Side chains at the interface of a nanobody and an slr1659 superfamily regulator

The target is an slr1659 superfamily regulator from Nannocystis sp., possibly a single domain of it: MEVRETEAVVRFSPETATVYFSGALRLANVKAYDNVAKLLHAAAAQVGEQPLVLDFKELKFLNSSGITALSLFVVGARKAGKPQLKLVGSKATAWQQKSLANFQMLWKEVPLVIE

The starting nanobody binder, numbered sequentially along the chain: QVQLQESGGGSVQAGGSLTLSCAASGYGYIPLVNGWFRQAPGKENEGVAAIIRVKGPTTYADSVKGRFTISRDNAKDTVYLRMNSLKPEDTAIYYCASQAADRRTDITELYWGQGTQVTVSS

Modelled complex:
Amino acid sequence: MEVRETEAVVRFSPETATVYFSGALRLANVKAYDNVAKLLHAAAAQVGEQPLVLDFKELKFLNSSGITALSLFVVGARKAGKPQLKLVGSKATAWQQKSLANFQMLWKEVPLVIE
Amino acid sequence: QVQLQESGGGSVQAGGSLTLSCAASGYGYIPLVNGWFRQAPGKENEGVAAIIRVKGPTTYADSVKGRFTISRDNAKDTVYLRMNSLKPEDTAIYYCASQAADRRTDITELYWGQGTQVTVSS
Repeated sequence: MEVRETEAVVRFSPETATVYFSGALRLANVKAYDNVAKLLHAAAAQVGEQPLVLDFKELKFLNSSGITALSLFVVGARKAGKPQLKLVGSKATAWQQKSLANFQMLWKEVPLVIE
Repeated sequence: QVQLQESGGGSVQAGGSLTLSCAASGYGYIPLVNGWFRQAPGKENEGVAAIIRVKGPTTYADSVKGRFTISRDNAKDTVYLRMNSLKPEDTAIYYCASQAADRRTDITELYWGQGTQVTVSS
């Protein structure tokens, strides 16, 4: 399952229970992220009791609307009690060092691994 | 760029209430997510409550759910944490935080206040 935008790809792999983000996500507003949100919800439904991994290692940029859209997904998953989440980021990407702690403000038990 | 100032901390007996305030000031930012963390002695920071944009949705740590309420007054650029039914284990330094985007670059950062002490005695 895949969402392809002009500068970015978001892909779910059932084999690894992982959503891979790559490129630059700069969509105009939160509504423009609806296809990404649909992919995230579909991935959440498929992983069952496995943690859903969100892998940002190849995502070079995520704009404010993207942060908001992902925050809404995280809060929704927490309120539903499913899926469990795990976040993976890269030390090489400046936005990730500045921004990923936000998701732990929303759900403190979500592991964050920076490689 | 963004400065956060907490107020409303102090000492209270178990079962009491406090309301913390976090006033934001600065130039050229758009707040996206605002919340509160706390750090008790010898423990890591833990997220307590958060609110996305002005009217929600909200989320809470399990240990405070039903007792604490987060809200935002956009006209005052202020986030509140209303804390009821306080317990000794709520004793901590409370930090407000704001995930905010730079209006010019759309780059986001998480900004922190200086912290305010809450002490709940038996």

All structures and effects on binding here are computational predictions, not measurements.

Does I52V+P57V disrupt association with the target? In the binder's CDR2, Ile52 rests against target Ser71, Leu72 and Val75, and Pro57 against the latter two. No, predicted association is about the same, and the parent sequence stays. Val57 keeps proline's partners while Val52 retains only Leu72, so this helical patch seems to tolerate some variation among hydrophobic side chains.

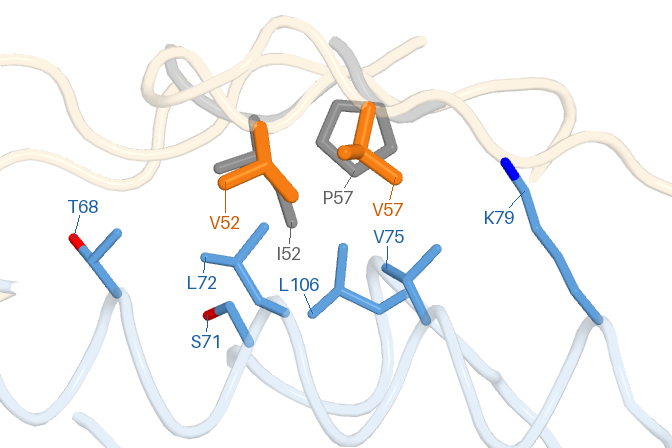
I52V+P57V near target Ser71, Leu72 and Val75, with old side chains gray, new ones orange and target residues blue. Only one of the repeated predictions is pictured each time, with dashes for its possible hydrogen bonds; the discussion ignores those that don't recur across predictions.

How does L32I+R53F look for binding? The binder's Leu32, in CDR1, touches target Ser64 and Ile67, and its Arg53, in CDR2, touches Thr68. Unremarkable: modelled binding hardly moves, and neither replacement is kept. Ile32 adds target Thr68 to leucine's partners and Phe53 still meets Thr68, suggesting that this contact does not need arginine's charge.

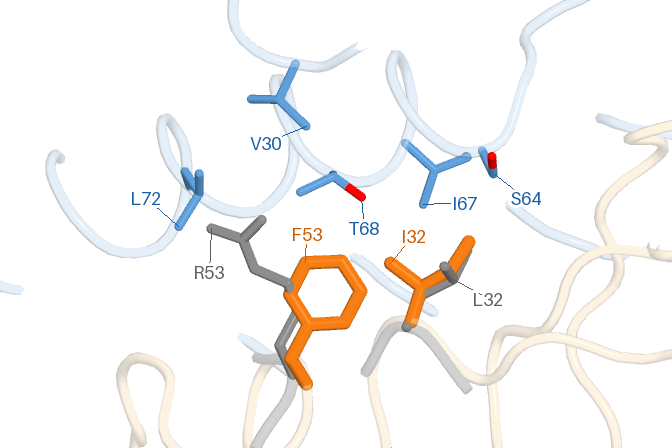
L32I+R53F beside target Ser64, Ile67 and Thr68.

Suppose we introduce I52V+G56N, changing Ile52 on the target helix and CDR2's Gly56, which has no lasting contact. What happens to binding? It is predicted to increase, and this mutant becomes the parent sequence. Val52 holds target Ser71 and Leu72, Asn56 makes no stable contact, and binder Val54 takes over from Arg53 against target Thr68. The loop may settle better, but the contacts do not clearly explain the gain.

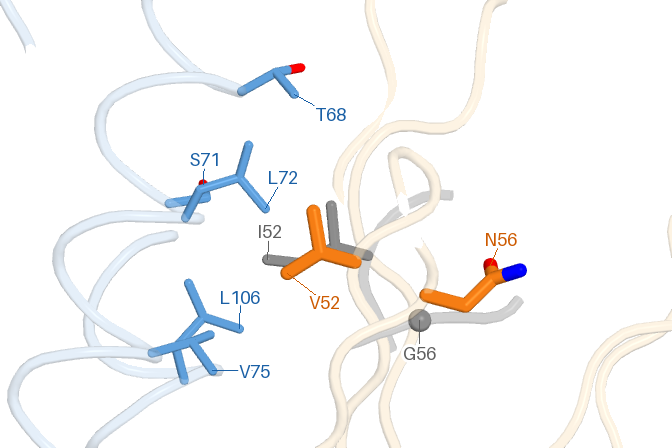
I52V+G56N near target Thr68, Ser71 and Leu72.

Does L32Q+I107V disrupt association? Leu32 lies against target Ser64 and Ile67, while CDR3's Ile107 only grazes target Phe61 and Lys98. Yes, predicted association weakens, and the mutant is dropped. Gln32 loses Ile67, and Val107 grazes just Phe61. A polar amide may be a poor substitute for leucine beside a hydrophobic residue, though either replacement could be responsible.

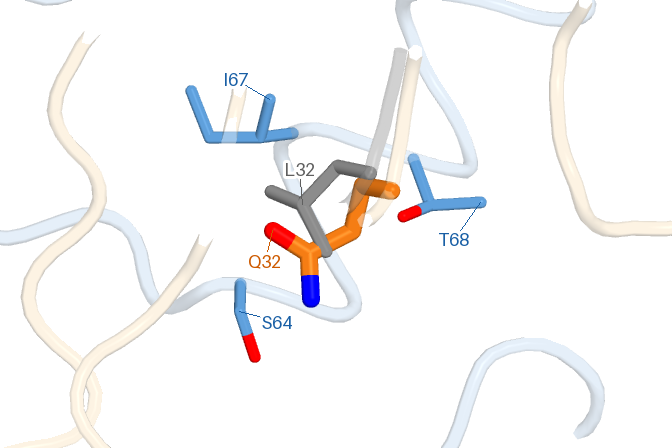
L32Q with target Ser64, Ile67 and Thr68.

How does P57V look on its own, with Pro57 sitting on target Leu72 and Val75? Computed binding is essentially unchanged, so proline stays. Valine, similarly compact and nonpolar, covers the same pair, although binder Thr59 slips off target Arg78.

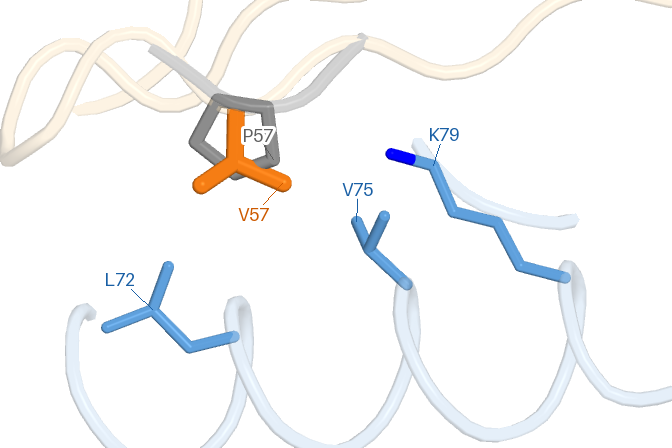
P57V against target Leu72 and Val75.

Now take N34H+D106T. The binder's Asn34, in CDR1, brushes target Met105, and its Asp106, in CDR3, touches target Asn63 and hydrogen-bonds to both the backbone and side chain of Ser64. What happens to binding? The prediction falls sharply, and the parent sequence stands. His34 still only brushes Met105, while Thr106 loses both hydrogen bonds. That loss is a plausible cause, since a carboxylate is well suited to accepting bonds at the start of a helix.

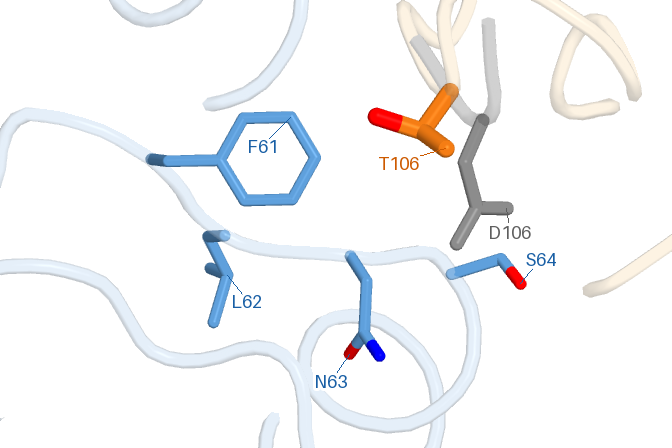
D106T near target Phe61, Asn63 and Ser64.

Does L32N+D106E, which replaces the leucine on target Ser64 and Ile67 and the aspartate bonded to Ser64, disrupt association? Yes, modelled association is weaker, and we keep neither. Asn32 gains hydrogen bonds to target Thr68 and Ser71, but Glu106 leaves Ser64 for Phe61 and Asn63. Preserving the charge may be insufficient when an extra methylene displaces it.

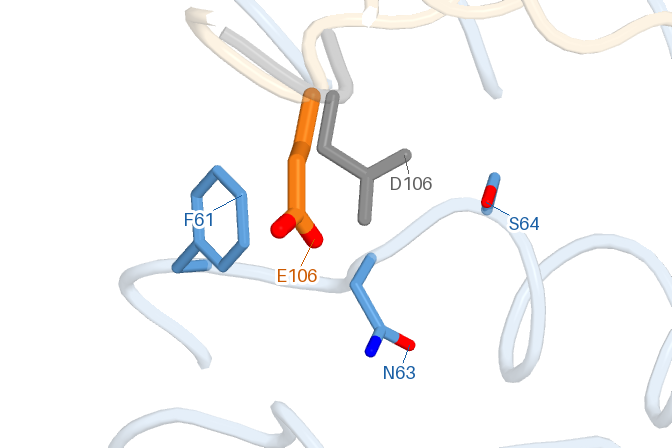
D106E with target Phe61, Asn63 and Ser64.

How does T59I+D106G look? Thr59 in CDR2 touches target Val75 and Arg78, and Asp106 again starts out bonded to Ser64. Poor: predicted binding deteriorates, and the mutant is set aside. Ile59 keeps its partners and adds target Lys79, whereas Gly106 has no persistent contact. Losing the carboxylate may matter, but so may losing threonine's hydroxyl.

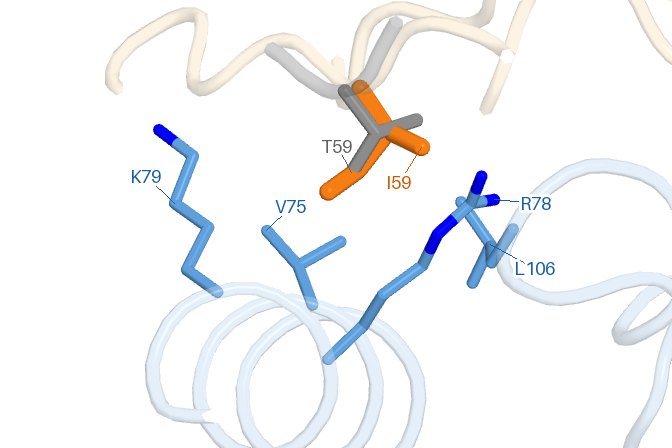
T59I beside target Val75, Arg78 and Lys79.

What happens with V33Y+T59H, where CDR1's Val33 meets target Met105 and Leu106, and Thr59 meets Val75 and Arg78? Computed binding drops steeply, so the parent sequence remains. Tyr33 trades Met105 for target Ser71, and His59 lets go of Val75. The rings probably fit poorly where small branched side chains sat.

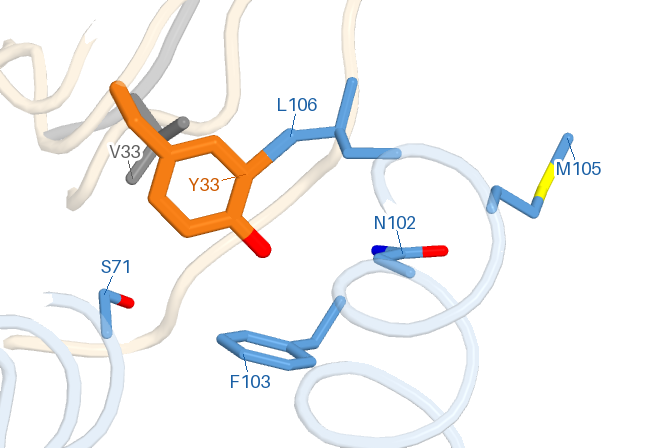
V33Y among target Ser71, Met105 and Leu106.

Does T108V+L110K in CDR3 disrupt association? Thr108 touches target Ser64 and bonds through its backbone to target Ser99, while Leu110 lies on Met105. No, association is predicted to strengthen, and both replacements enter the parent sequence. Val108 gives up that bond but adds target Ile67, and Lys110 spans Asn102 and Met105. A methyl in place of a hydroxyl should suit isoleucine, and lysine offers a long nonpolar stem with a polar tip. We cannot divide the credit between them.

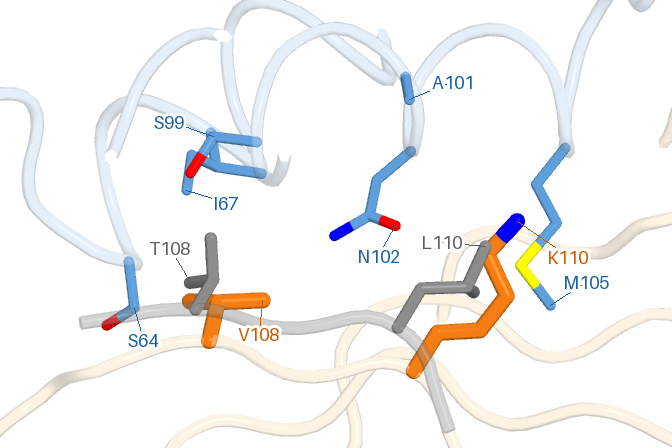
T108V+L110K near target Ser64, Ile67, Asn102 and Met105.

How does Q99I+K110L look, given that CDR3's Gln99 touches target Asn102 and Lys110 touches Asn102 and Met105? Unfavorable: modelled binding declines, and both are discarded. Ile99 adds Met105, but Leu110 only skims the two target residues. Lysine's reach may be missed, or isoleucine's branching may be awkward.

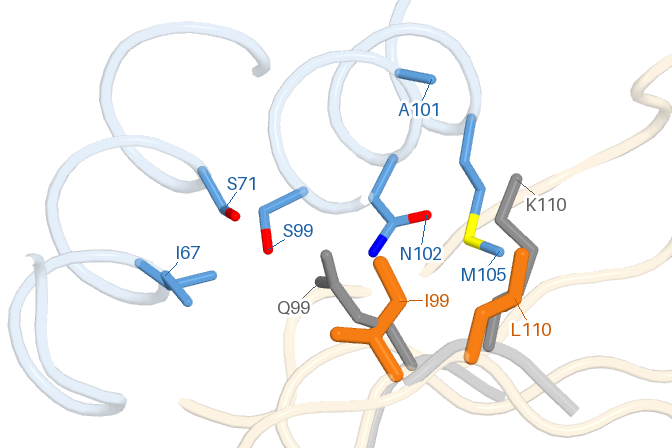
Q99I+K110L beside target Asn102 and Met105.

Suppose we put P57V into the current parent sequence, where Pro57 still covers target Leu72 and Val75. What happens? Predicted binding decreases, and proline is retained. Valine has the same partners, but binder Ala50 loses target Leu106, and binder Thr59 loses both Arg78 and a hydrogen bond to the Leu106 backbone. Proline may help position its neighbors, although the earlier neutral results suggest this depends on context.

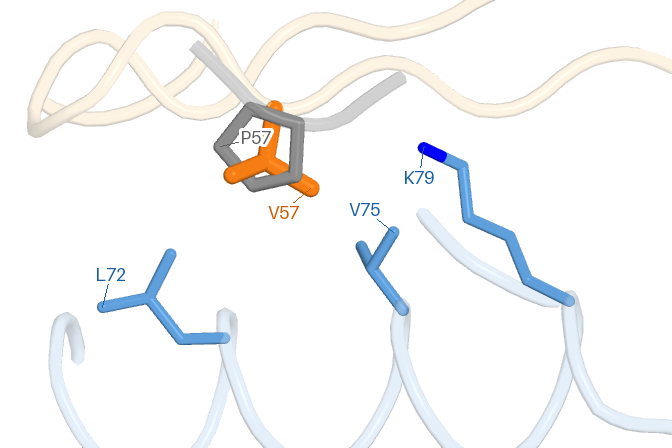
P57V with target Leu72, Val75 and Lys79.

Does T59D disrupt association, when Thr59 touches target Val75 and Arg78 and bonds to the Leu106 backbone? Yes, computed association weakens, and threonine stays. Asp59 forms a salt bridge with Arg78 and reaches target Trp107, but the Leu106 bond disappears, as does the bond from binder Tyr60's backbone to Arg78. Binder Asp62 also ends up near the like charge of target Glu109. The new ion pair apparently cannot pay for this rearrangement.

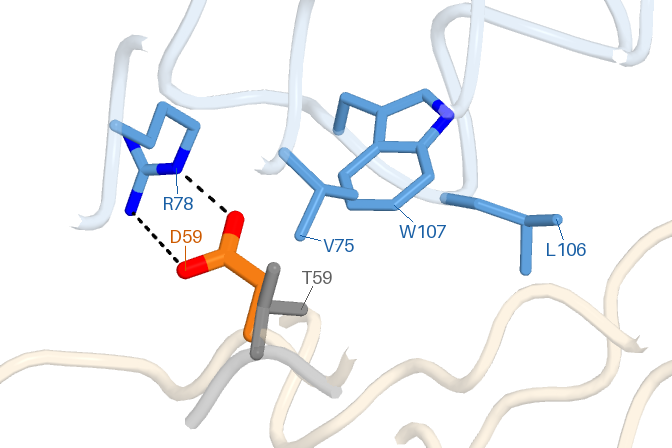
T59D among target Val75, Arg78, Leu106 and Trp107.

How does V52F+P57K look? Val52 sits on target Ser71 and Leu72, and Pro57 on Leu72 and Val75. Very poor: predicted binding deteriorates greatly, and the mutant is dropped. Phe52 extends to target Val75 and Leu106, while binder Val33 and Ala50 lose Leu106. Lys57 leaves Val75 and approaches target Lys79. Crowding and charge repulsion could both contribute.

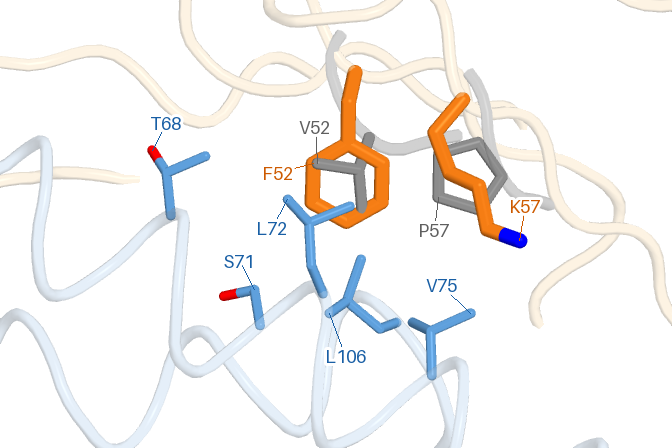
V52F+P57K near target Ser71, Leu72, Val75 and Leu106.

Consider L32P+A101T, with Leu32 on target Ser64 and Ile67 and CDR3's Ala101 just grazing Ser64. What happens to binding? It falls heavily in the prediction, leaving the parent sequence in place. Pro32 shifts to target Ile67 and Thr68, Thr101 remains marginal, and binder Asp106 loses both bonds to Ser64. These replacements seem to disturb that anchor indirectly.

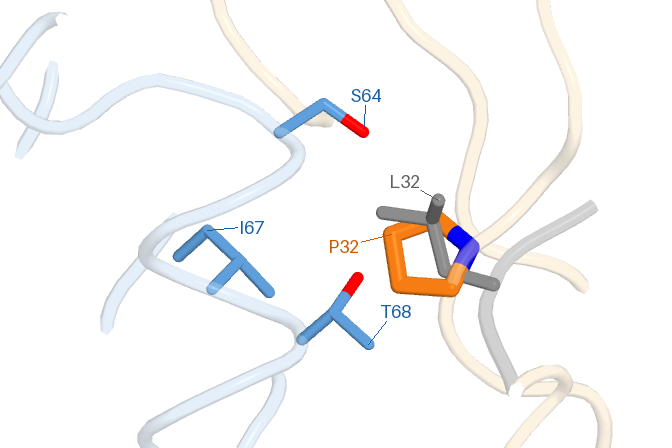
L32P beside target Ser64, Ile67 and Thr68.

Does N34M+I107P disrupt association? Asn34 scarcely reaches target Met105, and binder Ile107 has no consistent contact. Yes, modelled association suffers badly, and neither is kept. The new residues are just as peripheral, but binder Asp106 loses its bond to the target Ser64 backbone, and binder Ala50 loses Leu106. Proline may distort CDR3 next to the aspartate, or methionine may disturb the binder's own packing.

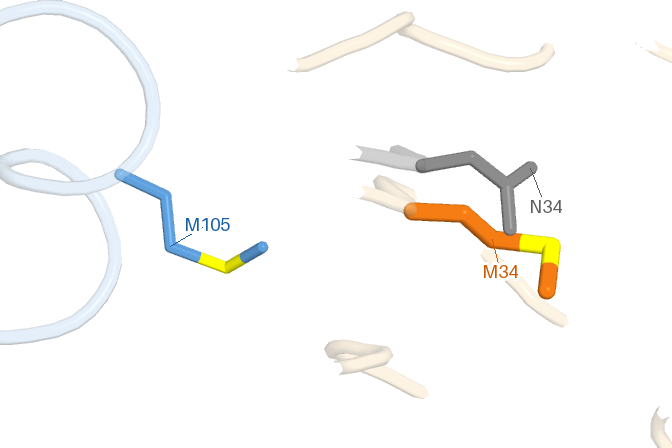
N34M near target Met105.

How does T59D+D106N look, replacing the threonine bonded to target Leu106 and the aspartate bonded twice to Ser64? Predicted binding is much worse, so the parent sequence is unchanged. Asp59 again pairs with target Arg78 at the expense of binder Tyr60's bond, and Asn106 keeps only the bond to the Ser64 backbone. The drop exceeds that for T59D alone, suggesting that an amide cannot stand in for this carboxylate.

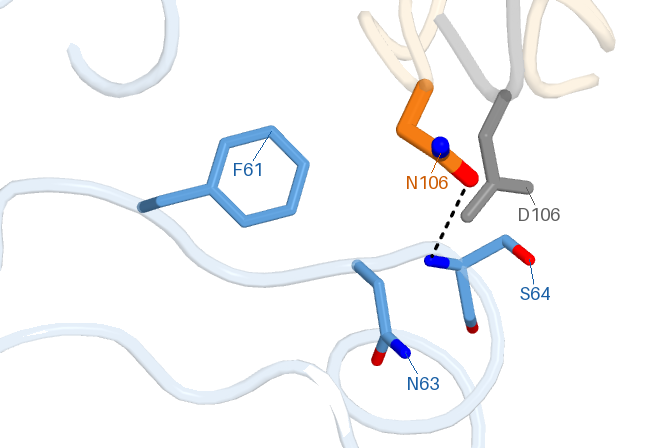
D106N with target Phe61, Asn63 and Ser64.

Suppose we introduce Q99L alone, where Gln99 rests against target Asn102. What happens to binding? It is predicted to increase, and the replacement is kept. Leu99 touches the same residue, while binder Thr59 now hydrogen-bonds to target Arg78 instead of the Leu106 backbone. Leucine may fill the space better, though the contacts do not establish why. The earlier isoleucine came with K110L, so it offers no clean comparison.

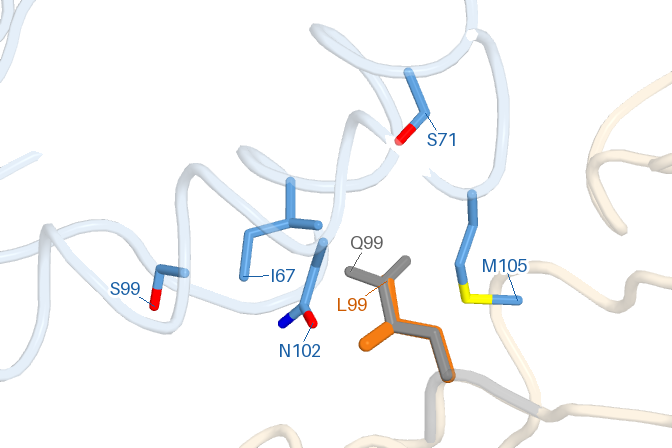
Q99L near target Ile67, Asn102 and Met105.

The best design overall carries I52V+G56N+Q99L+T108V+L110K, and its predicted binding is far better than at the start, with a confidently modelled interface: QVQLQESGGGSVQAGGSLTLSCAASGYGYIPLVNGWFRQAPGKENEGVAAIVRVKNPTTYADSVKGRFTISRDNAKDTVYLRMNSLKPEDTAIYYCASLAADRRTDIVEKYWGQGTQVTVSS

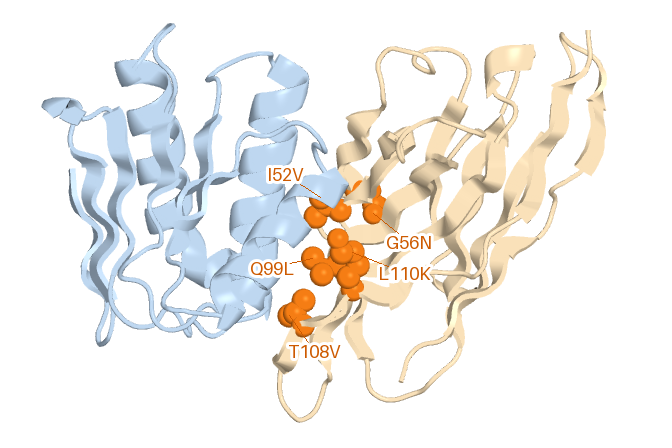
The final complex, with the target pale blue, the binder pale orange and side chains that differ from the start as orange spheres.

So what does this target want? The predictions favor compact nonpolar side chains along its helix from Ser64 to Val75, supplied by the binder's Leu32, Val52, Val54, Pro57 and Val108. Around target Asn102, Met105 and Leu106, they favor the binder's Val33, Phe37, Ala50 and Leu99, together with the long side chain of Lys110. Two short polar binder residues appear worth preserving: Asp106, doubly bonded to target Ser64, and Thr59, between target Arg78 and Leu106.

The predictions argue against aspartate at binder position 59, even though it makes a salt bridge. With less certainty, because the replacements came in pairs, they also discourage replacing Asn34 or Asp106, and placing rings at binder positions 33, 52 or 59, amides or proline at 32, lysine at 57 or proline at 107. Adding a contact seems to help little when it dislodges those already in place.